Fitting a nanobody to a mixed strand surface on a DUF5655 domain

The target is a DUF5655 domain-containing protein from unclassified Microbacterium, and the binder is a nanobody, a single antibody domain that makes contact mainly through three loops, CDR1, CDR2 and CDR3. The site poses a mixed chemical problem. Tyrosines and valines on neighboring strands offer a greasy, partly aromatic surface, but arginines, a lysine and acidic residues are set among them. A binder must cover the apolar part without leaving charges badly matched. The structures and the binding outcomes described here were all computed; none was measured in a laboratory. Residues are numbered sequentially along each chain.

Target sequence: MDQEPTVEQYLDGKSPEVVALYDRFIELAEGCGPFIYSVNKSAITIKGTRRGFAGVVPGDDHLRGYLDLTRAIGADPRIQRSAPYESRLFVNYFRVTSLDEMDDTFAQWLAEAYEVGRGAHLAGPKQR

Starting binder sequence: EVQLVESGGGLVQAGGSLRLSCVASGIDIDWILMAWYRQPPGNERDWVATIHFESTMYADSVKGRFTVSRDNAKNTLYLQMNSLEPEDTATYYCWDAFDNIWGQGTLVTVSS

The predicted pose of the binder on its target:
Amino acid sequence: MDQEPTVEQYLDGKSPEVVALYDRFIELAEGCGPFIYSVNKSAITIKGTRRGFAGVVPGDDHLRGYLDLTRAIGADPRIQRSAPYESRLFVNYFRVTSLDEMDDTFAQWLAEAYEVGRGAHLAGPKQR
Amino acid sequence: EVQLVESGGGLVQAGGSLRLSCVASGIDIDWILMAWYRQPPGNERDWVATIHFESTMYADSVKGRFTVSRDNAKNTLYLQMNSLEPEDTATYYCWDAFDNIWGQGTLVTVSS
Repeated sequence: MDQEPTVEQYLDGKSPEVVALYDRFIELAEGCGPFIYSVNKSAITIKGTRRGFAGVVPGDDHLRGYLDLTRAIGADPRIQRSAPYESRLFVNYFRVTSLDEMDDTFAQWLAEAYEVGRGAHLAGPKQR
Repeated sequence: EVQLVESGGGLVQAGGSLRLSCVASGIDIDWILMAWYRQPPGNERDWVATIHFESTMYADSVKGRFTVSRDNAKNTLYLQMNSLEPEDTATYYCWDAFDNIWGQGTLVTVSS
């Protein structure tokens, strides 16, 4: 119960290349704003103020994960699948093998996911 | 190797209930989007319900009657089906959106 896997435990035994992919992903996410980790058995997930928005599963020579967006990402070799999730959301599963793949376009996808994590498309309980 | 195995289908009278199970192996389902679909005889496969972490969604035709859930310790996805109607007759499939893998299906027949 109080022995949740840590990020270090997930990364233990991963190649320096995979750790660098993970670090780049987190660097991009930190650039969007504050979030918290929600680490489970299989994945390192990150949550904004309203909901989770992304997560990663480090592999042996790649980084897999998902991004929750309000759209399906179109044809791109980094996107393995997109699926409808809620009435306005899509989960987009990615796989990357190099830092070059986490470019400005990937950063934009992550910024879109971050806005889902904030619930920016939803009205709050009270507005000014 | 990822596999999904549905069970729990069968013959039930209208107004009855069934609980479907989908046991996954080769992947932990605690972090991926899972869904139930159904294919009525002679028809296309229709979406029924989706679960992703705490979020659940339902097709309008089943809302209020069906509940999707999972037991991460058993790596099993469930569909609780209440107040069944003859129109619910179909083969029910679970779907792993991460791997794009389907189970073999389990037949539900609702008689009037």

In the starting design, CDR1 placed W31 against the target's A43, V57, Y66 and Y93, while D28 formed a salt bridge with the target's K41. In CDR2, H52 lay on Y66 and Y85, and M57 on Y85 and E86. In CDR3, F98 covered R64 and Y93. This was the first working design, the one each new edit was compared with.

The first step combined two edits, W to F at position 31 in CDR1 and H to R at position 52 in CDR2. The pair was a far better predicted binder and became the working design. F31 kept its packing on the target's A43, V57 and Y66 but lost Y93. R52 still lay on Y66 and Y85, reached V91, and added a salt bridge with D68 and a hydrogen bond to Y85. The new charge pairing probably helped, though the two edits were not separated here. The binder's D99 also gained a salt bridge with the target's R64, while D28 lost its own with K41.

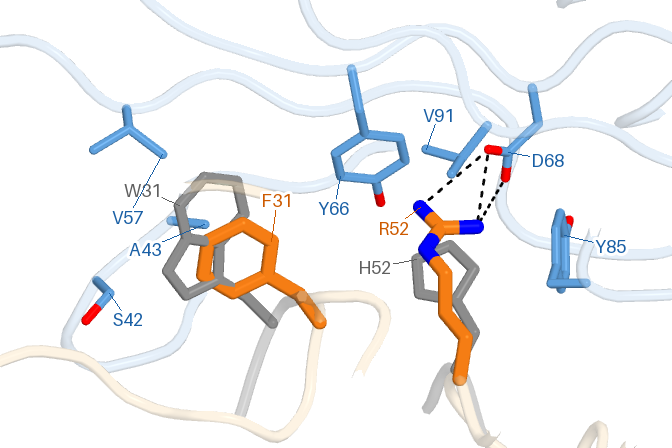
W31F and H52R, with the old side chains in gray, the new ones in orange, and the target's S42, A43, V57, Y66, D68, Y85 and V91 in blue. Throughout, dashed lines are the polar contacts of just the one model drawn; a bond that most other predictions lack is treated as absent in the text.

The second step changed two neighbors in CDR3, F to A at position 98 and D to W at position 99. It scored far below the working design, which stayed in place. F98 had packed on the target's V57, R64, G65 and Y93, with backbone hydrogen bonds to R64 and R81; A98 kept only Y93. W99 lay on R64 but could not replace D99's salt bridge. Lost apolar surface and lost negative charge may both have counted, and this step cannot divide the blame.

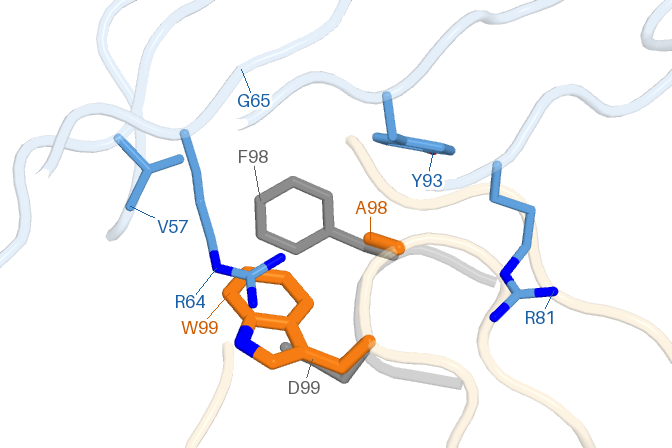
F98A and D99W beside the target's V57, R64, G65, R81 and Y93.

Next came F to R at position 98 alone. The predicted loss was large, and F98 was retained. The model could not place R98 reliably, so its contacts cannot be read. A likely reason for the drop is charge: the aromatic ring had sat beside the target's R64 and R81, and arginine brought a third positive group to them.

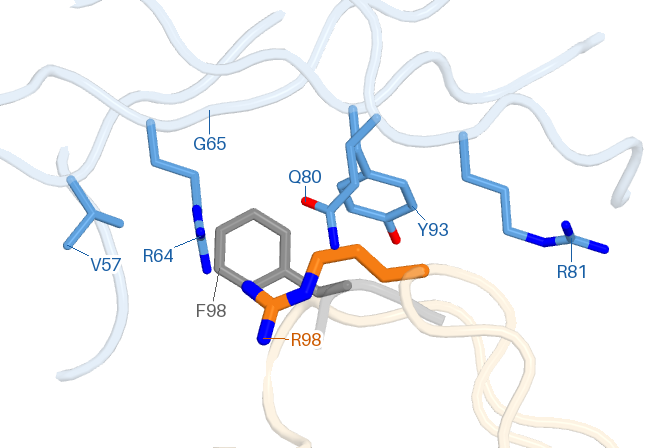
F98R near the target's V57, R64, G65, Q80, R81 and Y93.

The following step tried S to Y at position 55 in CDR2. It scored about level with the working design and was not carried forward. S55 had touched the target's Y85 and E86 and hydrogen-bonded to E86. Y55 stayed on both residues without that bond. The larger ring's added surface may have roughly offset the lost polar contact.

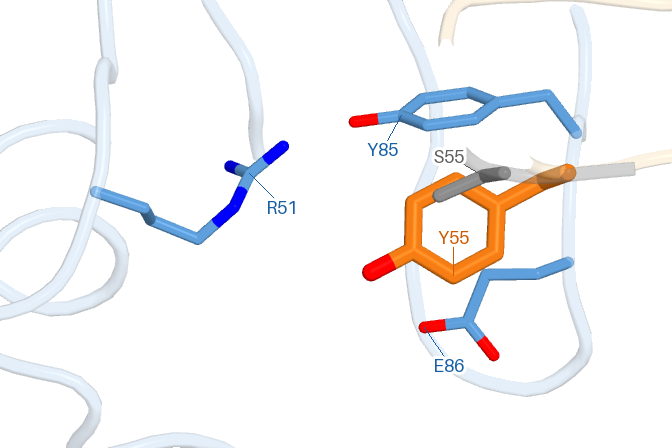
S55Y beside the target's R51, Y85 and E86.

At position 100 in CDR3, the edit was N to K. This was a far poorer predicted binder, and N100 stayed. Both side chains packed on the target's R81, but lysine set a positive charge against a positive arginine, which probably accounts for much of the loss. Nearby, W95 lost its packing on R81, and F98 lost its backbone hydrogen bond to the same residue.

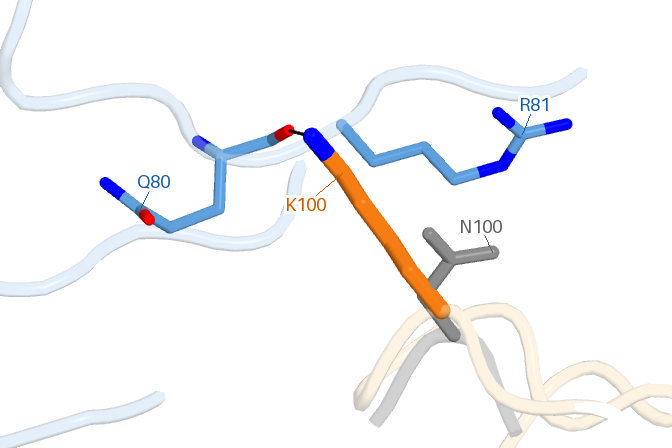
N100K beside the target's Q80 and R81.

The same position was then changed from N to Y. The predicted effect was negative, though less severe than with lysine, and the working design again stood. Y100 still lay on the target's R81, and the binder's A97 even gained contact with Y93. The listed contacts do not explain the loss; the ring's greater bulk may have fitted less well.

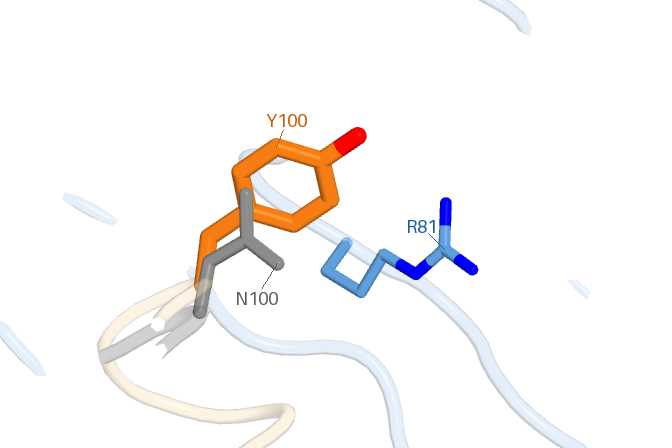
N100Y beside the target's R81.

Attention returned to position 98, with the edit F to W. It was a better predicted binder, by a clear margin, and became the working design. W98 kept every contact F98 had made: packing on the target's V57, R64, G65 and Y93, and backbone hydrogen bonds to R64 and R81. The larger aromatic surface plausibly strengthened that packing. The gain came even though D99's salt bridge with R64 and D30's hydrogen bond to N40 were no longer seen.

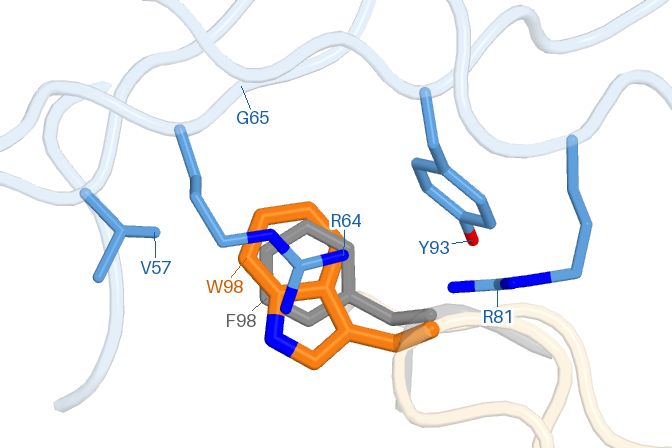
F98W among the target's V57, R64, G65, R81 and Y93.

In CDR1, D to T at position 30 was the next edit. The prediction was essentially unchanged, and D30 was kept. In the working design D30 came only marginally near the target's N40 and S42, and T30 made no lasting contact at all. With so little at stake there, a neutral result is unsurprising, although F31 also lost its packing on A43 and Y66.

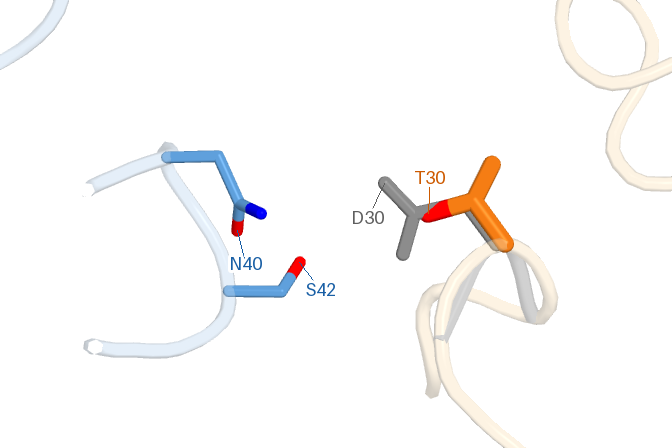
D30T near the target's N40 and S42.

The next step was D to P at position 99 in CDR3. It scored far below the working design, and D99 remained. D99 had only light contact with the target's R64 and R81, and P99 could not be placed with confidence. The loss of a negative charge beside two arginines is a plausible cause, since such a charge can favor binding without a close contact.

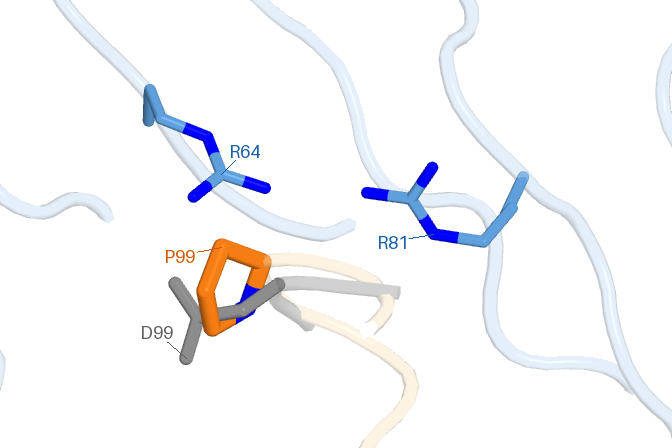
D99P, laid onto the earlier design's pose, near the target's R64 and R81.

Two CDR1 edits were then made together, D to N at position 30 and L to W at position 33. The predicted loss was large, and neither was kept. L33 had packed on the target's V91 and made a backbone hydrogen bond to Y93; neither new residue had a dependable position in the model. Tryptophan may simply have been too large for leucine's place, but the step does not isolate it from the change at 30.

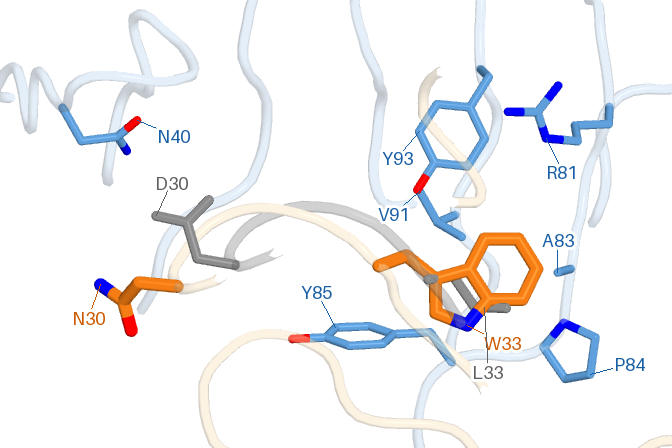
L33W and D30N near the target's N40, R81, A83, P84, Y85, V91 and Y93.

Another pair followed, D to H at position 28 in CDR1 and S to Y at position 55 in CDR2. Together they scored about the same as the working design, which was left unaltered. D28's hydrogen bond to the target's S42 gave way to H28 packing on K41. Y55 kept its hold on Y85 and E86 and hydrogen-bonded to R51 in place of E86. Contacts were exchanged rather than clearly added, which fits the flat result.

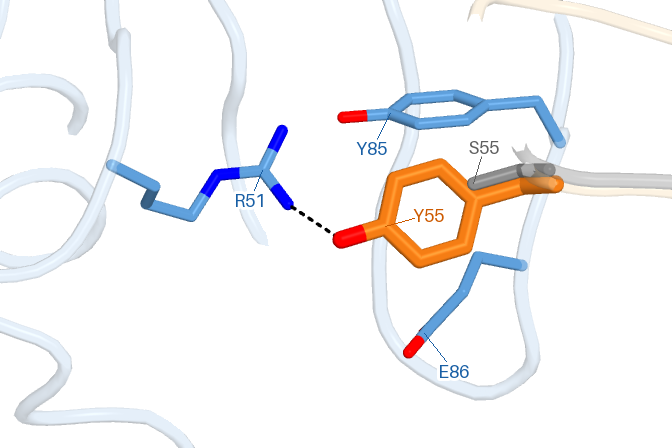
S55Y, from the step that also carried D28H, beside the target's R51, Y85 and E86.

At position 52 in CDR2, R was changed to F. This was a poorer predicted binder, so R52 stayed. F52 still packed on the target's Y66, Y85 and V91, but the salt bridge with D68 and the hydrogen bond to Y85 were gone. Because the packing survived, the loss points to the value of arginine's charge and polarity.

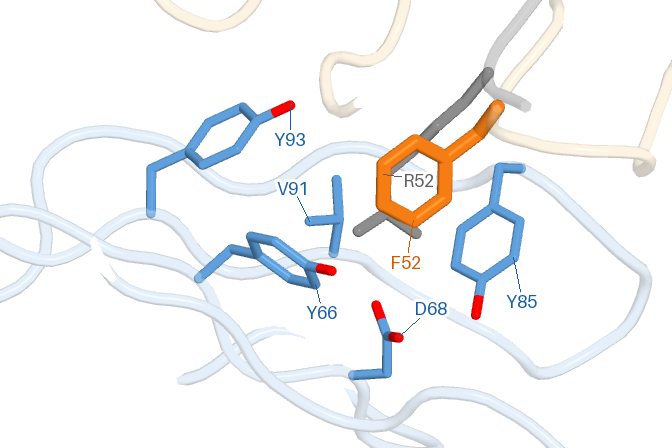
R52F beside the target's Y66, D68, Y85, V91 and Y93.

The edit M to K at position 57, also in CDR2, came next. The predicted effect was strongly negative, and M57 was retained. Methionine had packed on the target's P84, Y85 and E86; lysine kept only E86. An opposite charge near E86 apparently did not repay the lost apolar contact.

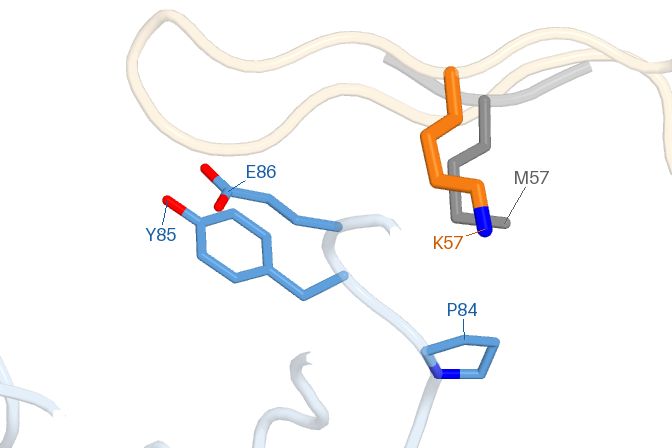
M57K beside the target's P84, Y85 and E86.

Position 30 was revisited with D to Y. The design scored below the working one, and D30 was kept. Y30 found no stable partner on the target, so the added ring brought no visible benefit. D99 regained its salt bridge with the target's R64, yet the prediction still fell, and the contacts do not show why.

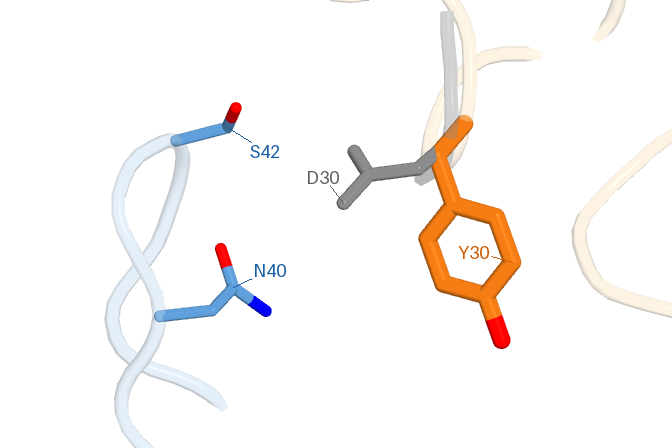
D30Y near the target's N40 and S42.

Position 99 was tested again, this time with D to Q. It was a far poorer predicted binder, and D99 stayed. Q99 remained polar and lightly touched the target's R64, but it carried no negative charge to set against the arginines, a likely part of the cause. W98 also lost its backbone hydrogen bonds to R64 and R81.

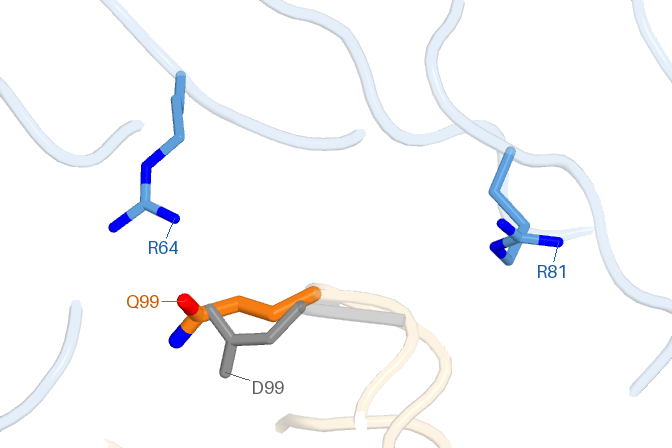
D99Q beside the target's R64 and R81.

The last step paired L to V at position 33 in CDR1 with W to F at position 98 in CDR3. It scored far below the working design, and both edits were dropped. V33 kept V91 and the backbone hydrogen bond to Y93, and added packing on the target's A83 and Y85. F98 lost only G65, and D99 regained its bridge to R64. The contact list thus looks nearly intact and does not explain so large a fall. Less aromatic surface at 98 may have contributed, but the pair cannot be split.

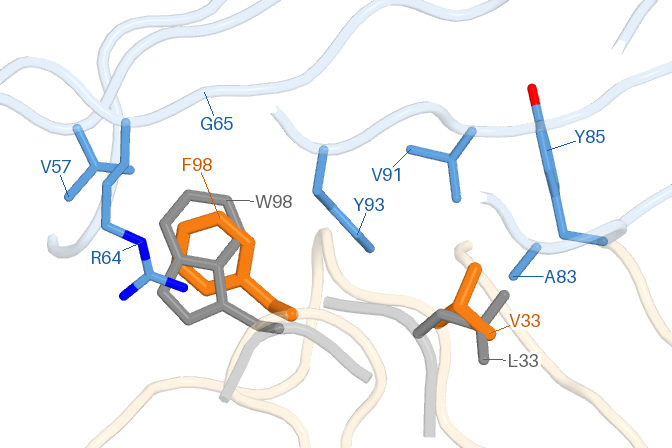
W98F and L33V among the target's V57, R64, G65, A83, Y85, V91 and Y93.

The best design overall was therefore the one reached with F to W at position 98, carrying F31, R52 and W98. It was a far better predicted binder than the starting design.

Final binder sequence: EVQLVESGGGLVQAGGSLRLSCVASGIDIDFILMAWYRQPPGNERDWVATIRFESTMYADSVKGRFTVSRDNAKNTLYLQMNSLEPEDTATYYCWDAWDNIWGQGTLVTVSS

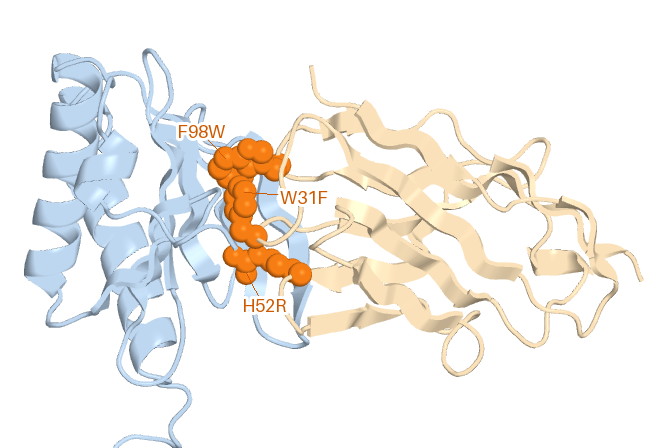
The whole final complex, with the target in pale blue, the binder in pale orange, and the side chains that differ from the start as orange spheres.

What the predictions favor at this target is an aromatic center framed by well-matched charges. Position 98 wants a large aromatic side chain over V57, R64, G65 and Y93: tryptophan surpassed phenylalanine, and arginine fared badly. Position 52 wants a side chain that can lie on Y66, Y85 and V91 while pairing its positive charge with D68. Position 99 favors aspartate near R64 and R81; every replacement tried there did far worse, though one came with another edit. Position 57 favors apolar methionine against P84 and Y85, and position 100 favors small, uncharged asparagine beside R81.

Some lessons are less certain. F31 entered together with R52, so its own share is unknown, and leucine at 33 was tested only in pairs. Positions 30 and 55 seem more tolerant, although tyrosine at 30 lowered the prediction. The main things to avoid are added positive charge beside R64 and R81, and trading apolar packing on the tyrosines for a lone charge. A contact count that looks intact is no guarantee of a good prediction.